A minibinder for a Vibrio RNase H1/viroplasmin domain-containing protein

The starting design was a 77-residue minibinder that laid its second and third helices against an RNase H1/viroplasmin domain-containing protein from Vibrio, or possibly one domain of it.

Target sequence: MAKKKYYAVYWGRRTGVFDSWEQVKELVLKYDDAKYKGFPTQQEAVDAFRENYAKVQAETKAKRNEKFSAMRAKRKNK

Starting binder sequence: ETLEEYAKELVKKTIETLKAKGKNVSPEVVQEAKDQATDTAEAIAEKNKGGGGEAAREELEQLIKIIIDSIEDEAED

A model of the two together, with the target as the first chain:
Amino acid sequence: MAKKKYYAVYWGRRTGVFDSWEQVKELVLKYDDAKYKGFPTQQEAVDAFRENYAKVQAETKAKRNEKFSAMRAKRKNK
Amino acid sequence: ETLEEYAKELVKKTIETLKAKGKNVSPEVVQEAKDQATDTAEAIAEKNKGGGGEAAREELEQLIKIIIDSIEDEAED
């Protein structure tokens, strides 16, 4: 019956560790490629955030680059 | 027919689909995804008095999609 009370938001409108589900919901809903994970303690959330944040940032940026290669349009229309 | 049961069903369907494609997800990832889906459903249900209207189900589906995308990223042959 332990509920998760701490959330690591790896990708969203804001990132970090949060202790409010309603706050986390606003950060991830309707946000492309959002990624979060809940933990029963703050320490676990902080540790997980620190271990995974850079990896998730890199993976998500890579996915966005493949999807929105429109930024490369400048290589043609100078 | 609670939001929690619905969330668990969505996760199970995703795992079954991955297995049908020949991909496997470790039992630890499966359990974690189910736990996250359950926690998400509980939070939404508390806001809506344990029941779900259309808005609550839509919210749940969008949040479960985030969990499902994570499962697909972690799935291996």

On helix 2, Glu32 formed a salt bridge with target Lys37, while Thr40 and Ala43 rested against target Trp21. On helix 3, Leu63 and Ile66 covered a largely hydrophobic patch made of target Trp21, Val28, Leu29, Ala34 and Tyr36, flanked by salt bridges to target Lys25 and Lys63. All structures and outcomes here are predictions, with no experimental measurements behind them.

Design 1. Alanine went in place of Glu32 and lysine in place of Glu46, both on helix 2. The modelled interface deteriorated, and no reliable binding pose emerged. Alanine could not keep the salt bridge to target Lys37, and the added lysine, at a position with no steady contact, may have suited this lysine-rich target poorly.

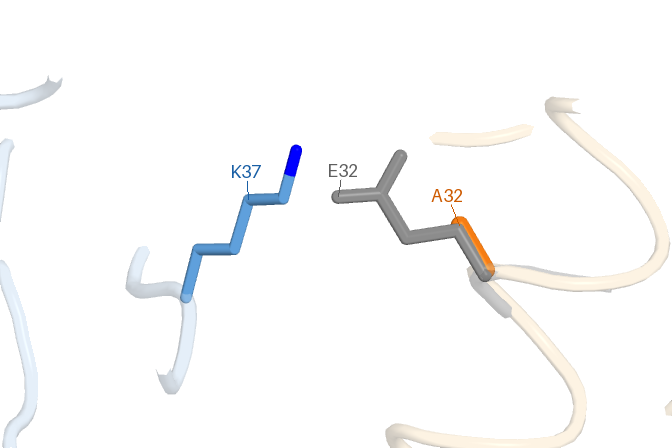
Alanine in place of Glu32 near target Lys37, overlaid on the parent pose, with the old side chain gray, the new one orange and target residues blue. These views use one predicted model apiece and draw its polar contacts as dashes; a bond that most other predictions lack is treated as absent in the text.

Design 2. With tyrosine in place of Glu59 on helix 3, the modelled interaction got weaker. The glutamate had lain against target Lys25 and Leu29 and paired with the lysine's charge. The variant could not be placed with confidence, but losing that salt bridge was a plausible cause.

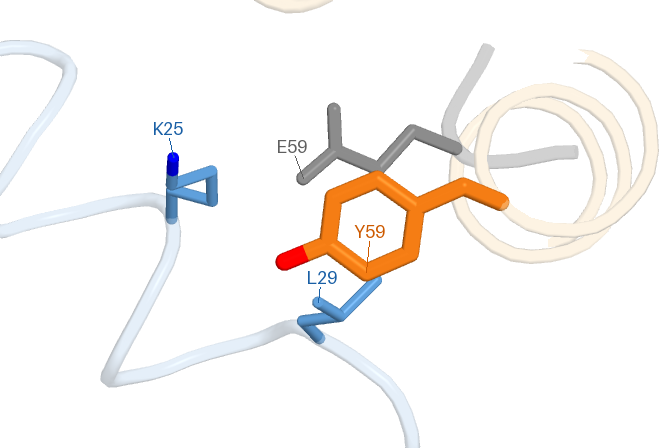
Tyrosine in place of binder Glu59, beside target Lys25 and Leu29.

Design 3. Tyrosine in place of Glu32 and methionine in place of Gln62 made the modelled interface worse. Glu32 had paired with target Lys37, and Gln62, on helix 3, had touched target Leu29 and Lys30. With two changes and no dependable pose, the missing charge was only one possible explanation.

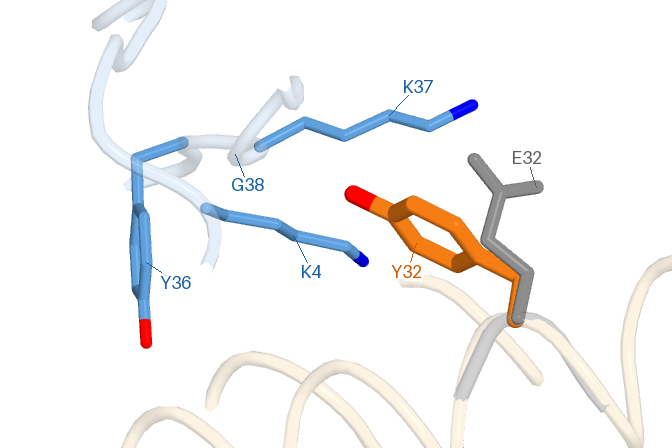
Tyrosine in place of Glu32, overlaid on the parent pose near target Lys4, Tyr36, Lys37 and Gly38.

Design 4. This design put aspartate in place of Glu32, methionine in place of Ile44, glutamine in place of Leu63 and alanine in place of Ile67. The modelled interaction weakened, leaving the pose uncertain. Leu63 had packed against target Trp21 and Leu29, a surface probably ill suited to a polar amide. Ile67 had only grazed target Tyr36, and Ile44 had lacked a steady partner, but no change could be blamed alone.

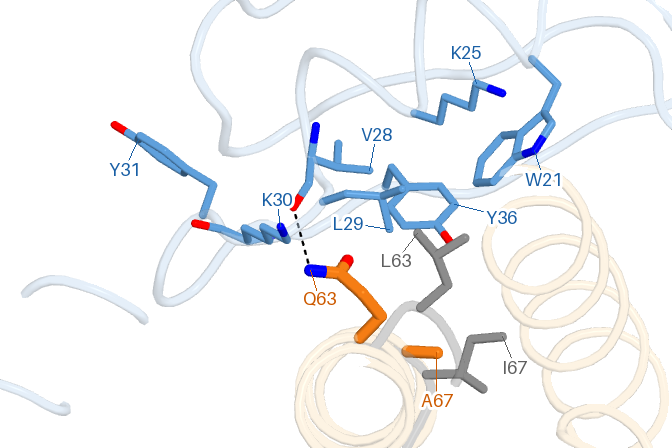
Glutamine in place of Leu63 and alanine in place of Ile67, with target residues including Trp21, Leu29 and Tyr36.

Design 5. Tyrosine went in place of Lys47 at the end of helix 2, and glutamate in place of Asn48 in the following loop. The modelled interface improved greatly. Lys47 had held a positive charge close to target Lys25, and Asn48 had made no lasting contact. Now Tyr47 packed against target Trp21 and Glu22, and Glu48 formed a salt bridge with Lys25, apparently turning repulsion into attraction. Elsewhere, binder Ile44 reached Trp21, and binder Gln36 moved its hydrogen bond from the backbone of target Tyr36 to that of Gly38. Both changes entered the parent sequence.

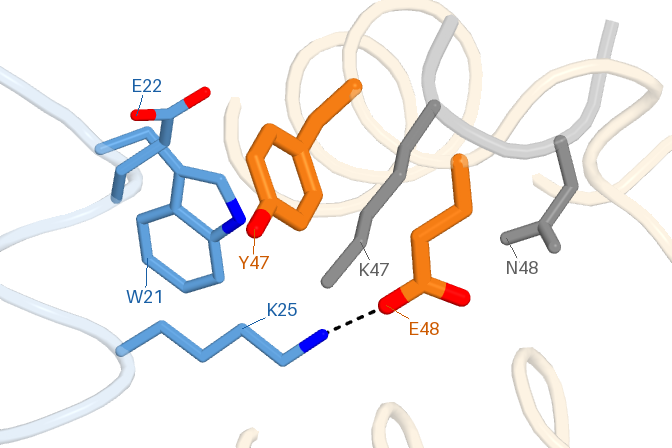
Tyrosine in place of Lys47 and glutamate in place of Asn48, beside target Trp21, Glu22 and Lys25.

Design 6. With tyrosine in place of both Ile44 and Ile67, methionine in place of Glu48 and valine in place of Glu74, the modelled interaction got much weaker. No convincing pose was found. In the parent, Glu74 on helix 3 had hydrogen-bonded to target Tyr10, paired with Lys37 and touched Asn52. Valine could not supply those polar bonds, nor methionine the salt bridge to target Lys25. The tyrosines may also have crowded target Trp21 and Tyr36, where the isoleucines had sat.

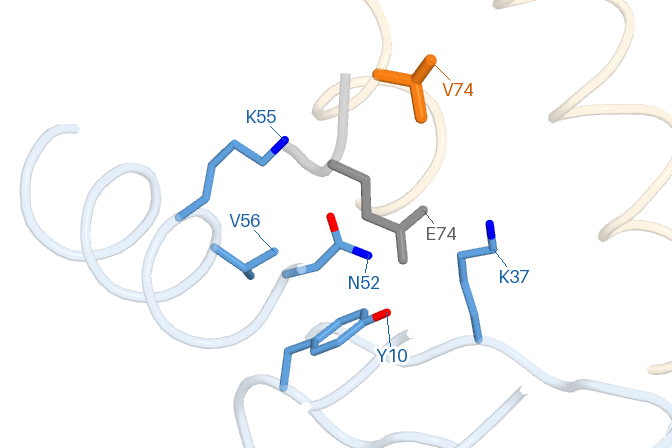
Valine in place of Glu74, overlaid on the parent pose among target Tyr10, Lys37, Asn52, Lys55 and Val56.

Design 7. Aspartate in place of Tyr47 was the only change, and the modelled interface deteriorated sharply. The ring's packing against target Trp21 and Glu22 gave way to a negative charge near Glu22, and binder Glu46 lost its salt bridge to target Lys3. A new bridge from binder Asp39 to target Lys5 evidently did not compensate. Lying near both Glu22 and Lys25 of the target, position 47 seemed to suit a neutral ring better than either charge.

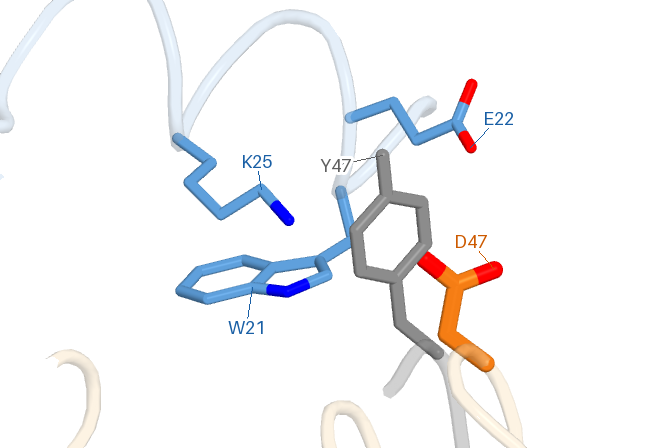
Aspartate in place of Tyr47, beside target Trp21, Glu22 and Lys25.

Design 8. With threonine in place of Ser70 on helix 3, the modelled interaction got stronger. Serine had touched target Lys35 and hydrogen-bonded to the backbone of Tyr36. Threonine kept both contacts and added packing against target Tyr10 and Tyr36, suggesting that its extra methyl group filled a small gap. Hydrogen bonds also appeared from binder Glu48 to target Trp21 and from binder Asp73 to target Thr60. Thr70 was carried forward.

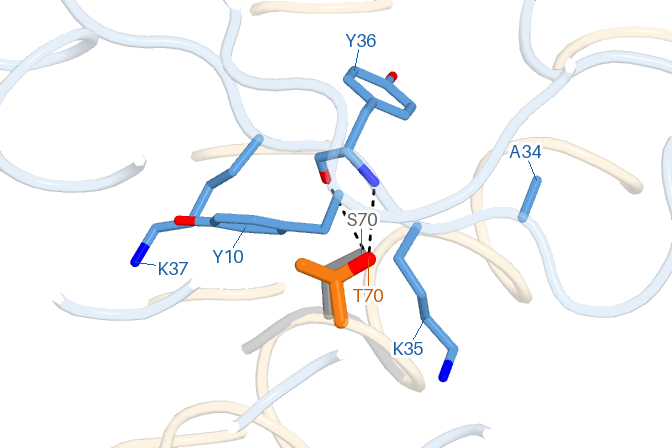
Threonine in place of Ser70, with target Tyr10, Ala34, Lys35, Tyr36 and Lys37.

Design 9. The changes were phenylalanine in place of Glu32, methionine in place of Ile44, alanine in place of Leu63 and valine in place of Glu72. A much poorer modelled interface resulted, without a trustworthy pose. Phenylalanine could not form the salt bridge to target Lys37, and alanine was probably too small to cover target Trp21, Leu29 and Tyr36 as leucine had. Ile44 had also touched Trp21, whereas Glu72 had no regular partner.

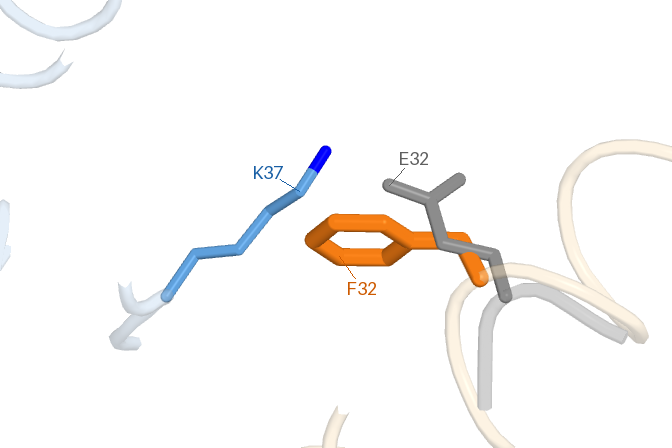
Phenylalanine in place of Glu32, overlaid on the parent pose near target Lys37.

Design 10. This design carried asparagine in place of Gln36, aspartate in place of Glu48, methionine in place of Glu74 and serine in place of Glu76. The modelled interaction got weaker. Asp48, perhaps too short, lost the contacts with target Trp21 and Lys25. Met74 still packed against target Tyr10, Lys37 and Asn52, but without the side-chain hydrogen bond or salt bridge. These losses seemed to outweigh the gain in the terminal loop, where Ser76 replaced a like-charge approach to target Glu59 with a hydrogen bond. Asn36 kept the bond to the backbone of target Gly38.

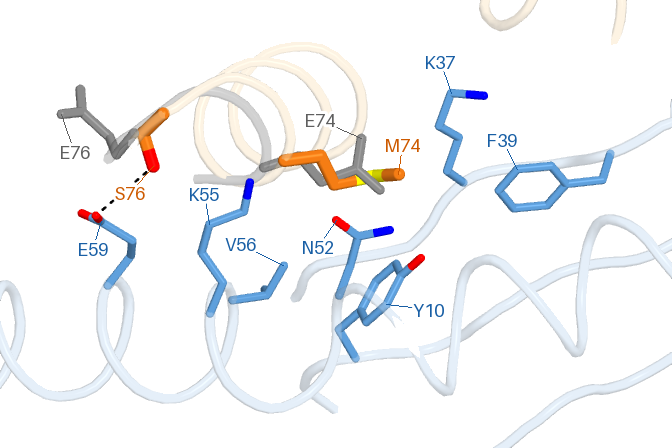
Methionine in place of Glu74 and serine in place of Glu76, with target residues including Tyr10, Lys37, Lys55 and Glu59.

Design 11. Aspartate in place of Glu32 and asparagine in place of Ala75 weakened the modelled interaction greatly. The binder's placement became unreliable. The shorter acid may have failed to reach target Lys37. Ala75 had no steady contact, but asparagine favors helices less than alanine and could have loosened the end of helix 3.

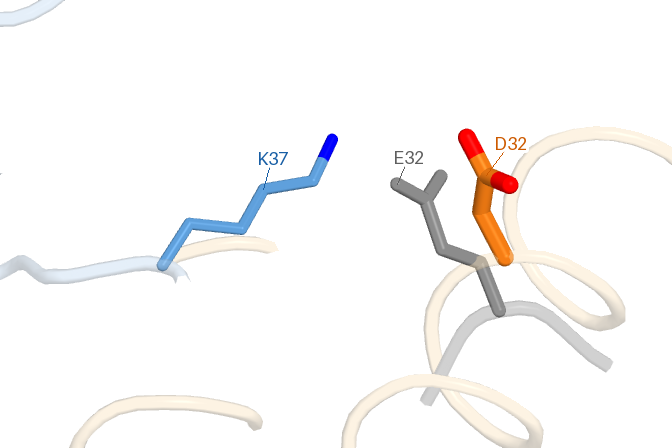
Aspartate in place of Glu32, overlaid on the parent pose beside target Lys37.

Design 12. Threonine went in place of Ser26 in a loop, and valine in place of Ile67 on helix 3. The modelled interface deteriorated markedly. Local contacts did not explain this: position 26 still had no steady partner, and valine still touched target Tyr36. Further away, binder Tyr47 lost its packing against target Trp21, Glu48 its hydrogen bond to that residue, and Gln36 its contact with target Lys37.

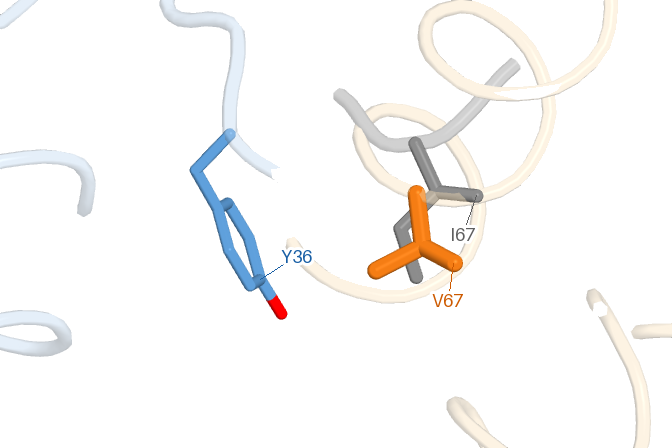
Valine in place of Ile67, next to target Tyr36.

Design 13. With methionine in place of Glu32, leucine in place of Ala43, and serine in place of both Ile44 and Glu72, the modelled interaction became far weaker. No pose could be assigned confidently. Ala43 and Ile44 had both lain against target Trp21, so leucine may have crowded the ring while serine left it less covered. The charge that paired with target Lys37 was also gone.

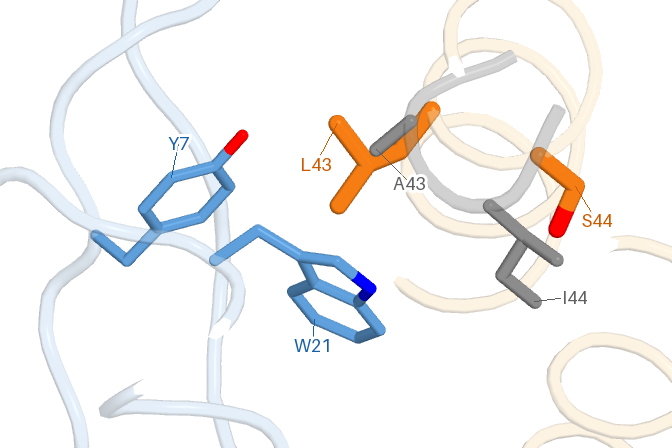
Leucine in place of Ala43 and serine in place of Ile44, with target Tyr7 and Trp21.

Design 14. The changes were isoleucine in place of Thr40, valine in place of Ile67, asparagine in place of Asp69 and methionine in place of Asp73. The modelled interface improved. On helix 3, Asp73 had formed salt bridges with target Lys35 and Lys63 but sat near the like charge of target Glu59. Met73 packed against all three and Val56, plausibly relieving repulsion, and its backbone hydrogen-bonded to target Lys55. Ile40 stayed on target Trp21 while giving up threonine's hydrogen bond to Tyr36. Val67 touched target Tyr36 and Lys37, and Asn69 remained against target Lys35. All four changes joined the parent sequence, their separate contributions unknown.

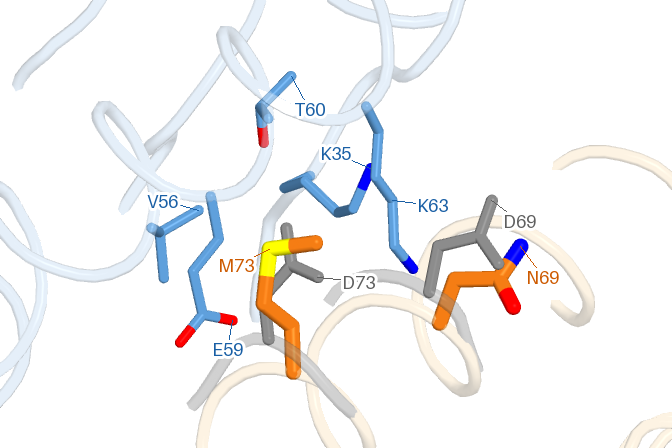
Methionine in place of Asp73 and asparagine in place of Asp69, with target Lys35, Val56, Glu59, Thr60 and Lys63.

Design 15. Glutamate in place of Asp39 and aspartate in place of Glu74 left the modelled interaction much weaker. On helix 2, Glu39 reproduced the old contacts with target Lys4. Asp74 kept only the salt bridge to target Lys37, losing the hydrogen bonds to Tyr10 and Lys55 and all its packing. This suggested that length mattered at position 74 as well as charge.

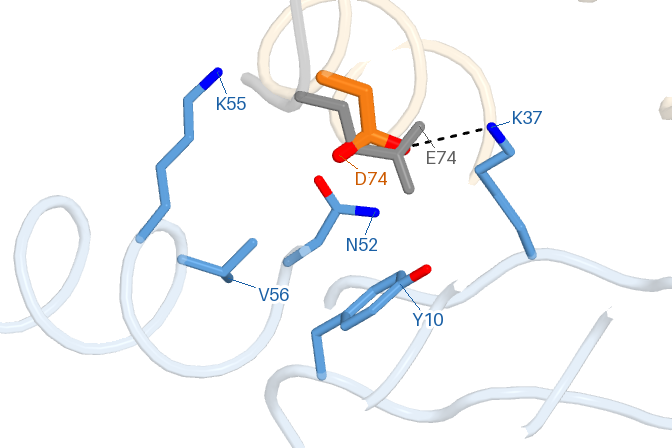
Aspartate in place of Glu74, among target Tyr10, Lys37, Asn52, Lys55 and Val56.

Design 16. With leucine in place of Met73, the modelled interface deteriorated. Leucine packed against target Lys55, Val56 and Glu59 but no longer reached Lys35 or Lys63. Methionine's longer, unbranched chain probably spanned this site better.

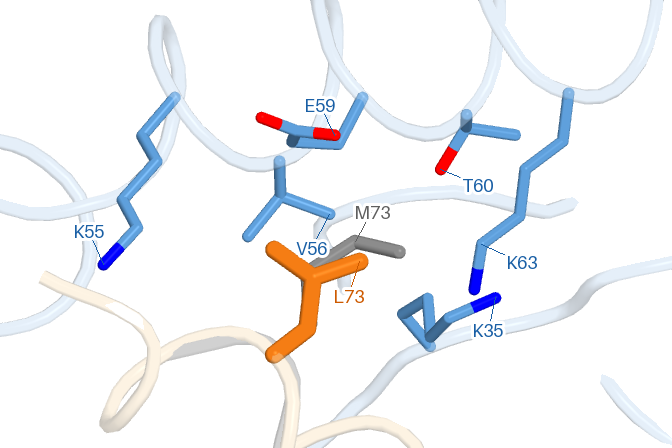
Leucine in place of Met73, with target Lys35, Lys55, Val56, Glu59, Thr60 and Lys63.

Design 14 was the best overall, with a confidently modelled interface far better than that of the start. It carried Ile40, Tyr47, Glu48, Val67, Asn69, Thr70 and Met73.

Final binder sequence: ETLEEYAKELVKKTIETLKAKGKNVSPEVVQEAKDQATDIAEAIAEYEKGGGGEAAREELEQLIKIVINTIEMEAED

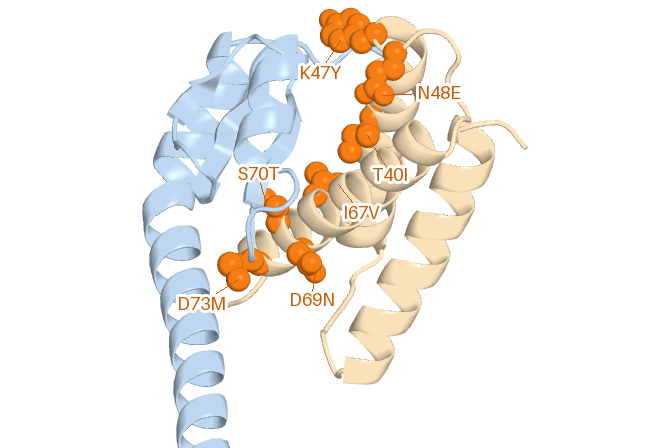
The whole final complex, with the target pale blue, the binder pale orange and side chains that differ from the start as orange spheres.

The predictions favored a largely hydrophobic cover over target Trp21, Leu29 and Tyr36, supplied by binder Ile40, Ala43, Tyr47, Leu63, Ile66 and Val67. Single changes supported an aromatic ring over an acid at position 47, threonine over serine against the target strand at 70, and methionine over leucine at 73. Around that core, the predictions favored glutamates facing lysines: binder Glu48 and Glu59 for target Lys25, and binder Glu32 and Glu74 for target Lys37, with Glu74 also reaching Tyr10. Every design that replaced one of these fared worse, although only Glu59 was changed alone. The models argued against shortening or neutralizing those acids, placing a charge at position 47, or putting a small or polar side chain in place of Leu63.